# Fitting a nanobody to an arsenate reductase family protein

A protein surface that mixes oily and charged side chains poses an awkward chemical problem. A binder profits from covering the oily ones, but pays for every charge it strips of water without offering a partner. The target here, an arsenate reductase family protein from Eubacteriaceae, presented such a mixture to a nanobody (VHH).

Target sequence: MISRILDNVAVSKFTYDPDTDKLTTDYIGDSHHLTDEYRQNYDWDELSKPLPLFVYYPKCSTCRKAKKFLDDNGVAYQSRDIAADRLKAPELLALMGRSELPVRRFFNTSGKLYRERGLKDQVGQMSPEAAAACLAEDGMLVKRPILALPDRVILGFNEDKWRAFLNL

Starting nanobody: QVQLQESGGGLVQAGGSLRLSCAASGSTSNIYLMGWYRQAPGKEREQVAGINQVGLTAYADSVKGRFTISRDNDTVYLQMNSLKPEDTAVYYCAAIAYLSYFSPERFAYWGQGTQVTVSS

Backbone model:
């Protein structure tokens, strides 16, 4: 399992910018603490699996706890700052479809902007398309942190749940 | 788009060595895996060696201990030692990429192929 193997491996993580079609390196991984034999005989099927995406806001204390958890457990991940690089509507639609959760779960319901826009009375009637468009207007509306894999998504940080999600 | 340029193929005697190179250019930012595949006449294309974005590698059982894949930025190399006639094939460089963070679709980009012929 890549997630278990990567617990003890320093890894590179990348951020993709869809506006410029550019993937940037967030940090450079180091696998020197693994034996040369292990590094050279890694499981072929695990090589092609994508890294989980960590969607966060740098000033959010819960996001900082989640980041520390990922780093302490040697998890390789890509990251996306919801304020500096807001999620676009197609990306949000994909996350919501992958999660199979109600669209309300993707809103930062304790946030100032959510209250000011009166969204509590609206989100229950929103289609996924309407919710995605709304969330794409401002990254501060988006629930964080989010951890995404190609087949599943987890919203909000809980150490035990994230451990189970990543098979740690 | 990604372009892959291979070099280093040729004719070599059994027991000899060759080093293949593959340079990736273009929109390389979403590539997660680079590697080598090969196809002998009348056979299906098979994985030979791969290297991911964090430097972990995997090899086909038939080449373990003889071949070494390595990476320098957007260029990957395949050092082939102790070559056998059974290694004769067209070797293809491949790069595997996702369209975006949230697209499950994967794309493979292929080089033109380079012939490796190992004589007895």
């Amino acid at each position: 399992m890549i997630s278990r193997i990567l617990d003890n491996v320093a890894v590179s993580k990348f951020t993709y910018d869809p506006d410029t079609d550019k993937l940037t390196t967030d940090y450079i991984g180091d696998s020197h603490h693994l034996t040369d034999e292990y590094r050279q005989n890694y499981d072929w099927d695990e090589l092609s699996k994508p890294l989980p995406l960590f969607v966060y806001y740098p000033k959010c204390s819960t996001c900082r706890k989640a980041k520390k958890f990922l780093d302490d457990n040697g998890v390789a991940y890509q990251s996306r700052d919801i304020a500096a690089d807001r999620l676009k509507a197609p990306e949000l639609l994909a996350l919501m479809g992958r999660s199979e959760l109600p669209v309300r779960r993707f809103f930062n319901t304790s946030g100032k902007l959510y209250r000011e826009r009166g969204l509590k009375d609206q989100v229950g009637q929103m289609s996924p398309e309407a919710a995605a468009a709304c969330l794409a207007e401002d990254g501060m509306l988006v629930k964080r942190p989010i951890l995404a894999l190609p087949d599943r998504v987890i919203l909000g940080f809980n150490e035990d749940k994230w451990r189970a999600f990543l098979n740690l | 788009q990604v372009q892959l340029q291979e070099s280093g193929g040729g004719l070599v005697q059994a027991g000899g060595s060759l080093r293949l190179s593959c340079a990736a250019s273009g929109s390389t930012s979403n590539i997660y895996l680079m590697g080598w595949y090969r196809q002998a006449p009348g056979k299906e294309r098979e994985q030979v060696a791969g290297i991911n974005q964090v430097g972990l590698t995997a090899y086909a059982d038939s080449v373990k201990g003889r071949f070494t894949i390595s990476r320098d930025n957007d260029t990957v190399y395949l050092q082939m030692n102790s070559l056998k006639p059974e290694d004769t094939a067209v070797y293809y460089c491949a790069a595997i990429a996702y369209l975006s963070y949230f697209s499950p679709e994967r794309f493979a980009y292929w080089g033109q192929g380079t012939q490796v012929t190992v004589s007895s």

All structures described here, and every gain, loss or tie in binding, were computational estimates rather than measurements. Residues are numbered sequentially along each chain, not by an antibody scheme. Each variant was built on the running best, initially the starting nanobody, which could not be placed reliably on the target.

## The binder's CDR1 and CDR3 loops

The S29I variant's predicted binding paralleled that of the running best. Replacing a small polar CDR1 side chain with a greasy one left the binder's position unresolved, and serine stayed.

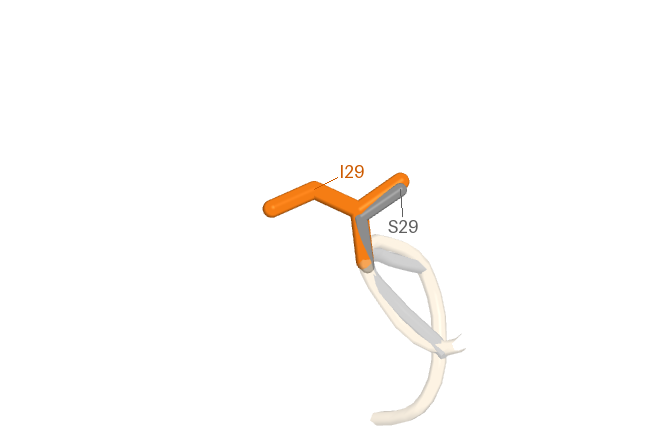
S29I, with no target residue near enough to draw; close-ups show old side chains in gray, new ones in orange and target residues in blue. Dashes in these pictures mark polar contacts in a single prediction; the text goes by what most predictions agree on, which may be fewer bonds.

The Y32I variant's computed affinity was also roughly maintained. Neither the aromatic ring nor the branched hydrocarbon at this CDR1 position gave a dependable complex, so the mutation was not kept.

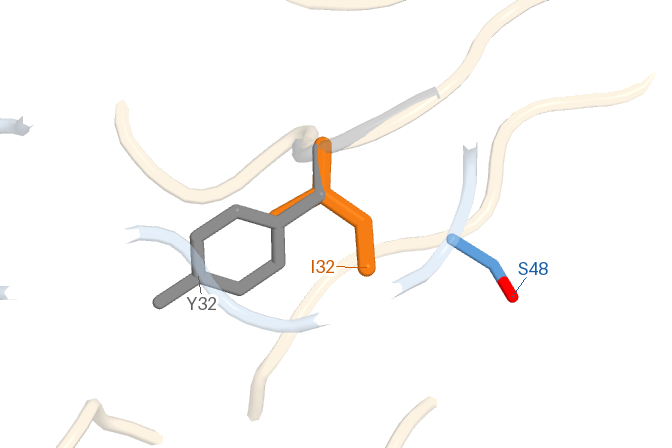
Y32I, shown with target Ser48.

When F102W was introduced, modelled binding was essentially unchanged. The larger CDR3 ring did not settle the binder's placement, leaving no trustworthy contacts to compare, and phenylalanine remained.

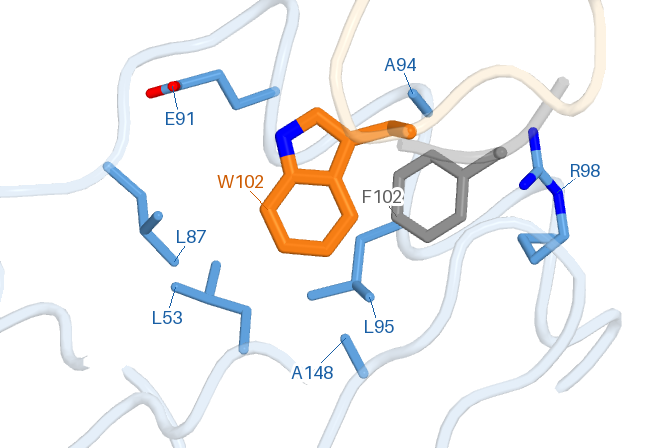
F102W among target residues including Leu53, Leu87, Leu95 and Arg98.

L99T, also in CDR3, produced about equivalent predicted binding and was set aside. With the complex still undefined, these ties said little about what each position preferred.

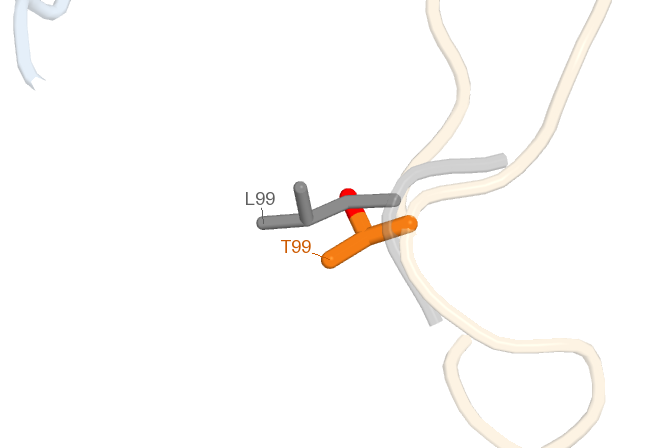
L99T, with no target residue within drawing range.

The Y101I/A108D variant was predicted to outperform the running best, and took its place. A credible complex appeared, with the binder's Ile101 lying against target Pro50, Leu53 and Pro150, a nonpolar cluster that plausibly suited a branched hydrocarbon. Asp108, also in CDR3, made no consistent contact, although this variant could not separate the two mutations' effects.

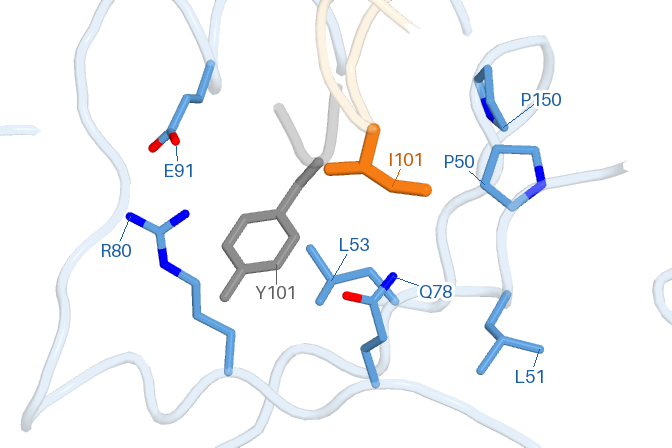
Y101I, with target residues including Pro50, Leu53 and Pro150.

## CDR2 and its neighboring loops

The Y32N/A58V/S103N variant's predicted affinity increased greatly, and all three mutations were carried forward. In CDR2, Ala58 had only grazed target Asn41, Tyr42, Trp44 and Leu47, whereas Val58 sat firmly against Trp44 and Leu47. The binder's Tyr32 had rested on target Pro50, while Asn32 lightly brushed the stretch from Leu47 to Pro50. Position 103 in CDR3 remained peripheral, skimming target Arg98 and no longer Pro150.

The binder also shifted, bringing its Leu56 onto target Leu47 and its Ile101 onto target Leu149. Better hydrophobic coverage was a likely explanation, but no single mutation could claim the gain.

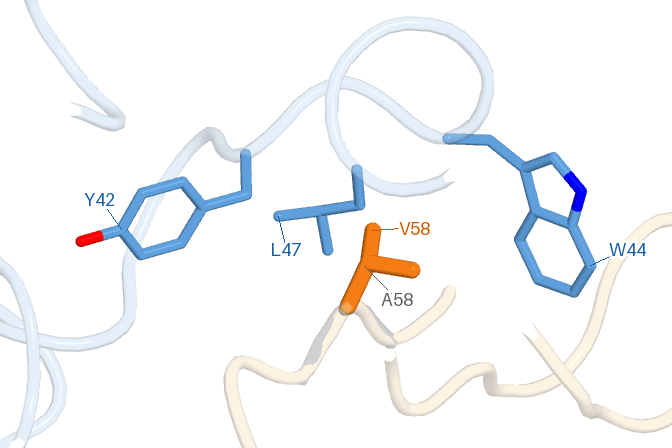
A58V beside target Tyr42, Trp44 and Leu47.

When L33M, L56F and Y98F were introduced together, predicted binding weakened, and they were dropped. Met33 in CDR1 kept leucine's partners, target Trp44, Leu47 and Ser48, and Phe98 in CDR3 kept tyrosine's, target Lys49 and Pro50. In CDR2, Phe56 retained target Tyr42 and Leu47 but exchanged Val9 for Arg39 and Ala76 as the binder moved. The ring may have been harder to accommodate, though the contacts identified no clear culprit.

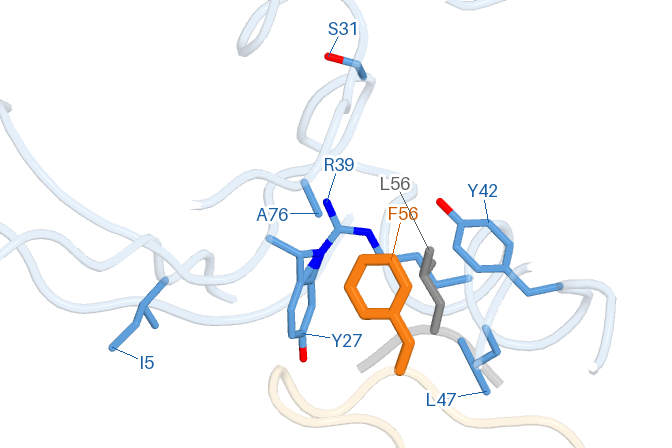
L56F near target residues including Arg39, Tyr42, Leu47 and Ala76.

F102D with P104G produced far looser predicted binding, and the pair was discarded. The binder's Phe102 had nestled among target Leu53, Leu87, Glu91 and Leu95, its backbone hydrogen-bonded to target Arg98, while its Pro104 had leaned on target Pro150. Afterward, no reliable complex remained. Aspartate would put a charge among leucines and near a glutamate, and glycine would make CDR3 floppier, so either could have been responsible.

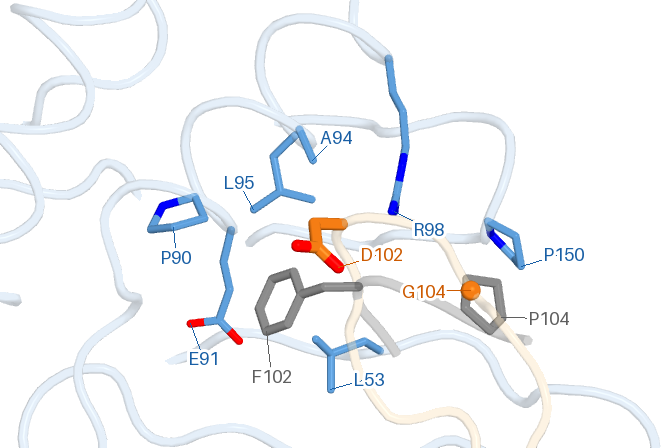
F102D and P104G, with target residues including Leu53, Glu91, Leu95, Arg98 and Pro150.

The N52G variant's modelled binding surpassed that of the running best, and glycine was adopted. Asn52 in CDR2 had pressed against target Leu47, which Gly52 hardly reached. The binder resettled, however: its Val54 traded target Leu51 for Tyr38, and its Leu56 gained target Thr35 and Tyr38. Removing a polar side chain from beside a leucine may have let the rest of the loop fit more closely.

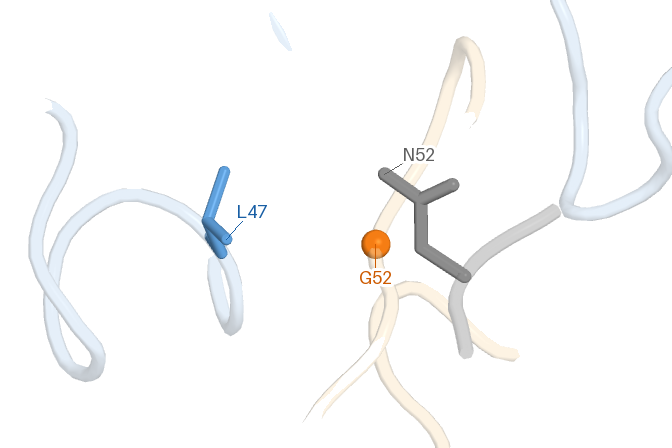
N52G next to target Leu47.

## The target surface around Leu53

The I101Y variant's predicted affinity decreased sharply, so isoleucine stayed. The restored tyrosine kept target Pro50, Leu53 and the backbone hydrogen bond to Arg98, but exchanged Leu149 and Pro150 for Ala148, to whose backbone it formed a new hydrogen bond. Elsewhere, the binder's Leu56 lost target Thr35. This single mutation suggested that a snug aliphatic fit was worth more here than an extra polar bond.

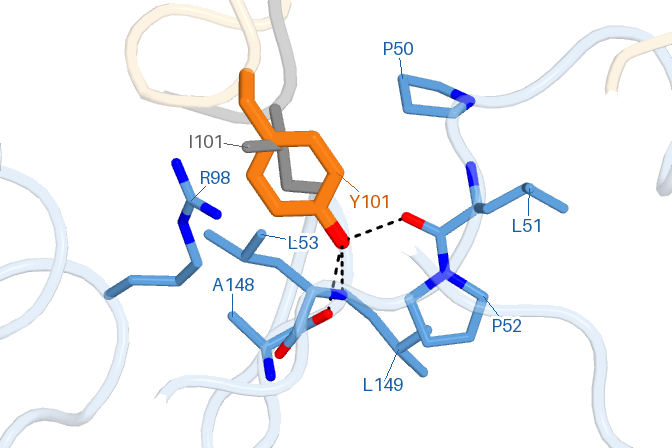
I101Y among target residues including Pro50, Leu53, Ala148 and Leu149.

When V54I and F102L were introduced, computed binding was much weakened, and neither was retained. The binder's Ile54 met target Ala76 where valine had met Tyr38. Its Leu102 held target Leu53, Glu91 and Leu95 but lost Leu87 and the bond to Arg98. In the shifted complex, the binder's Ile101 gained target Pro52, but its Leu56 left Thr35 and Tyr38, and its Pro104 left Pro150. Both swaps preserved hydrophobicity, which pointed to shape as the problem.

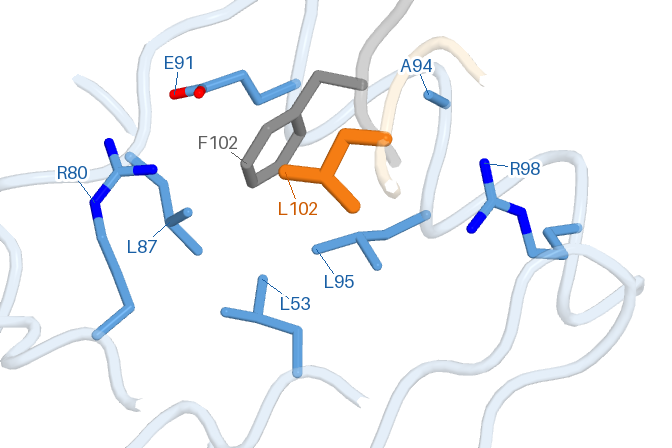
F102L, with target residues including Leu53, Leu87, Glu91 and Leu95.

## The target stretch from Asp43 to Pro50

N32Y, G52N and V58A together produced much looser predicted binding and were rejected. These reversions gave a different binding orientation. The binder's Asn32 had by now settled along target Ser48, Lys49 and Pro50, of which Tyr32 kept only Pro50. Asn52 again pressed on target Leu47, and Ala58 shared valine's partners, target Asp43, Trp44 and Leu47. The result supported the running best's three residues as a set, without apportioning credit.

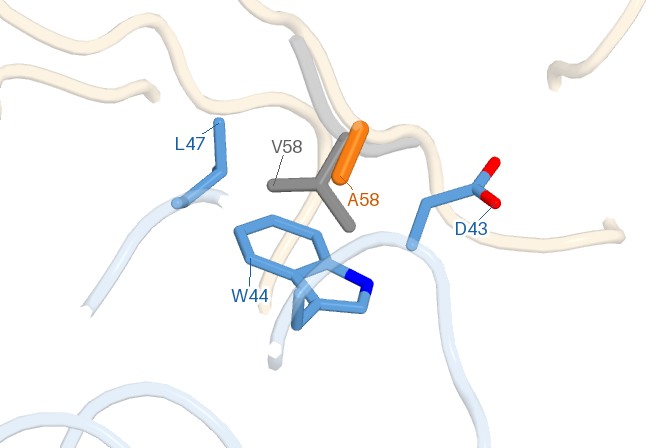
V58A alongside target Asp43, Trp44 and Leu47.

The L33I/G55N variant was predicted to underperform the running best and went no further. Ile33 touched the same target Trp44, Leu47 and Ser48 as leucine, while Asn55 in CDR2 lost glycine's faint contact with target Thr35. The binder's Leu56 lost Thr35 too, although its Asn32 gained a hydrogen bond to the backbone of target Lys49. Altered branching at 33 or reduced backbone freedom at 55 could have explained the decline.

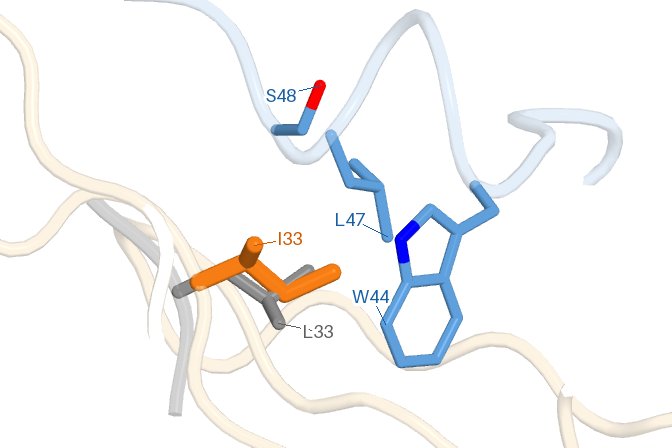
L33I facing target Trp44, Leu47 and Ser48.

The N32W variant's computed affinity fell steeply, so asparagine remained. Tryptophan lay on target Pro50 and Leu51, giving up Ser48 and Lys49. As the binder moved, its Tyr98 gained a hydrogen bond to the backbone of target Ser48, but its Val54 lost target Tyr38 and its Leu56 lost Thr35. The bulky ring seemed to pull CDR2 out of register.

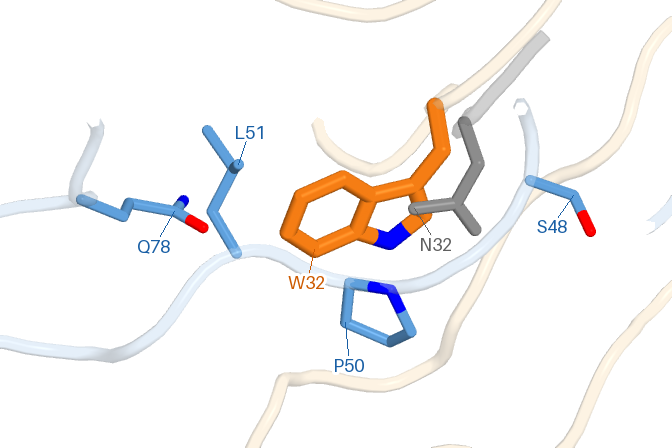
N32W near target Ser48, Pro50, Leu51 and Gln78.

When V58I was introduced, predicted binding was greatly weakened, and valine was kept. Isoleucine met the same target Asp43, Trp44 and Leu47, yet the binder shifted, its Asn32 losing target Lys49 and Pro50 and its Val54 losing Tyr38. One extra carbon apparently acted as a wedge, at the expense of contacts farther away.

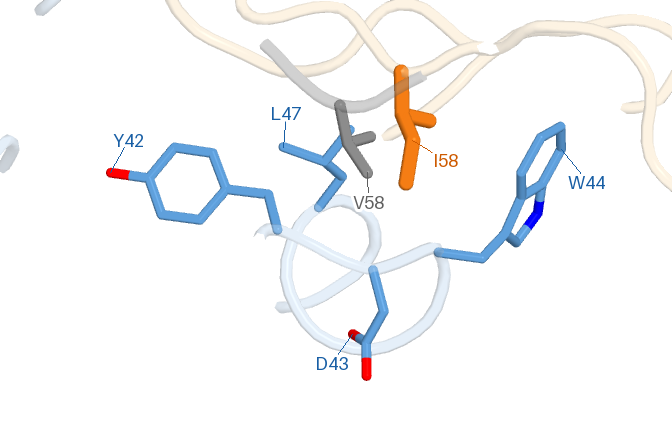
V58I beside target Tyr42, Asp43, Trp44 and Leu47.

I96V with R106K, both in CDR3, produced far looser modelled binding and was not carried forward. Val96 still rested on target Ser48 as isoleucine had, while Lys106 lost arginine's glancing contact with that serine. The binder moved, its Val54 swapping target Tyr38 for Ala76 and its Leu56 leaving Thr35 and Tyr38. The small local changes did not explain so large a loss.

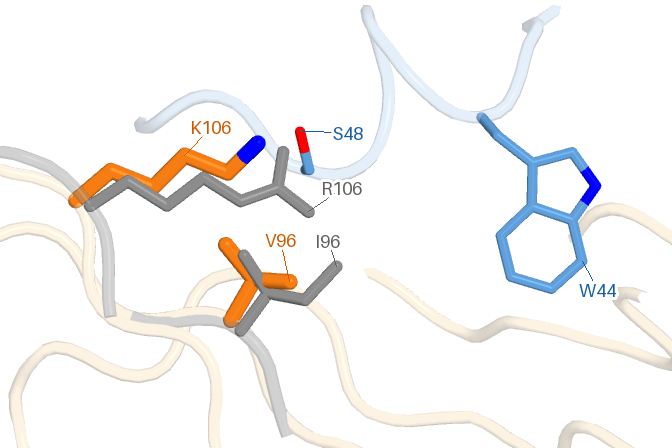
I96V and R106K, with target Trp44 and Ser48.

The L33K/Y98H variant's predicted binding fell far short of the running best, and both mutations were dropped. The binder's Leu33 had covered target Trp44, Leu47 and Ser48, and its Tyr98 had spanned target Ser48 to Pro50, but the variant could not be positioned reliably. Burying lysine's charge against tryptophan and leucine was a plausible cause, though the smaller, more polar histidine may have contributed.

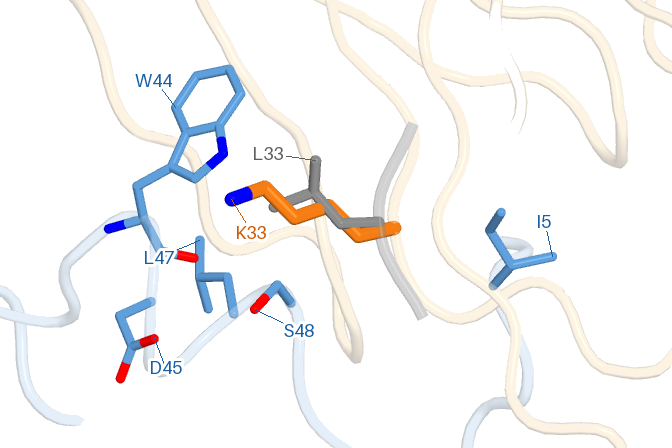
L33K, with target residues including Trp44, Asp45, Leu47 and Ser48.

## The whole interface

The best design overall was the N52G variant, carrying Y32N, N52G, A58V, Y101I, S103N and A108D. It had a confidently modelled interface and was predicted to bind far better than the starting nanobody.

Final nanobody: QVQLQESGGGLVQAGGSLRLSCAASGSTSNINLMGWYRQAPGKEREQVAGIGQVGLTVYADSVKGRFTISRDNDTVYLQMNSLKPEDTAVYYCAAIAYLSIFNPERFDYWGQGTQVTVSS

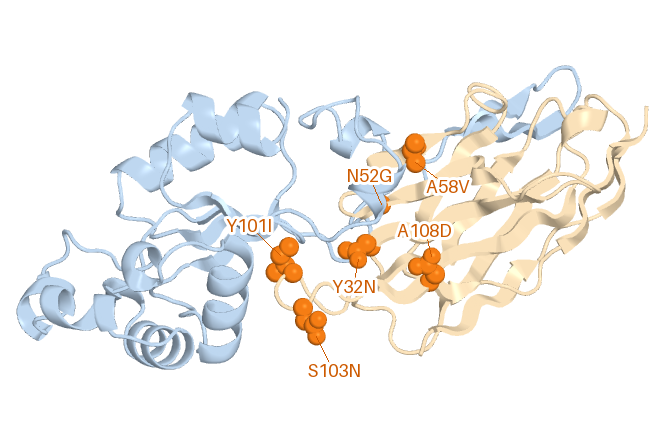
The final complex, with the target in pale blue, the binder in pale orange and side chains that differ from the start as orange spheres.

The predictions favored closely sized hydrophobic side chains over two regions. Around target Trp44 and Leu47, they favored the binder's Leu33 and Val58, joined on Trp44 by framework Tyr37 and Gln47. Glycine at 52 appeared to help Val54 and Leu56 reach target Tyr38. Around target Leu53, they favored aliphatic Ile101 and aromatic Phe102, both hydrogen-bonded through their backbones to target Arg98, with the binder's Pro104 on target Pro150. Between these regions, compact, polar Asn32 and aromatic Tyr98 followed target Ser48 to Pro50, and the binder's Gln53 bonded to the backbone of target Leu51.

The clearest things to avoid, each tested alone, were tryptophan at binder position 32, asparagine at 52, isoleucine at 58 and tyrosine at 101. Charges at 33 and 102 also looked unfavorable, though they were tested only in combinations. Above all, the predictions favored keeping both regions seated at once, since a new hydrogen bond did not make up for a poorer fit elsewhere.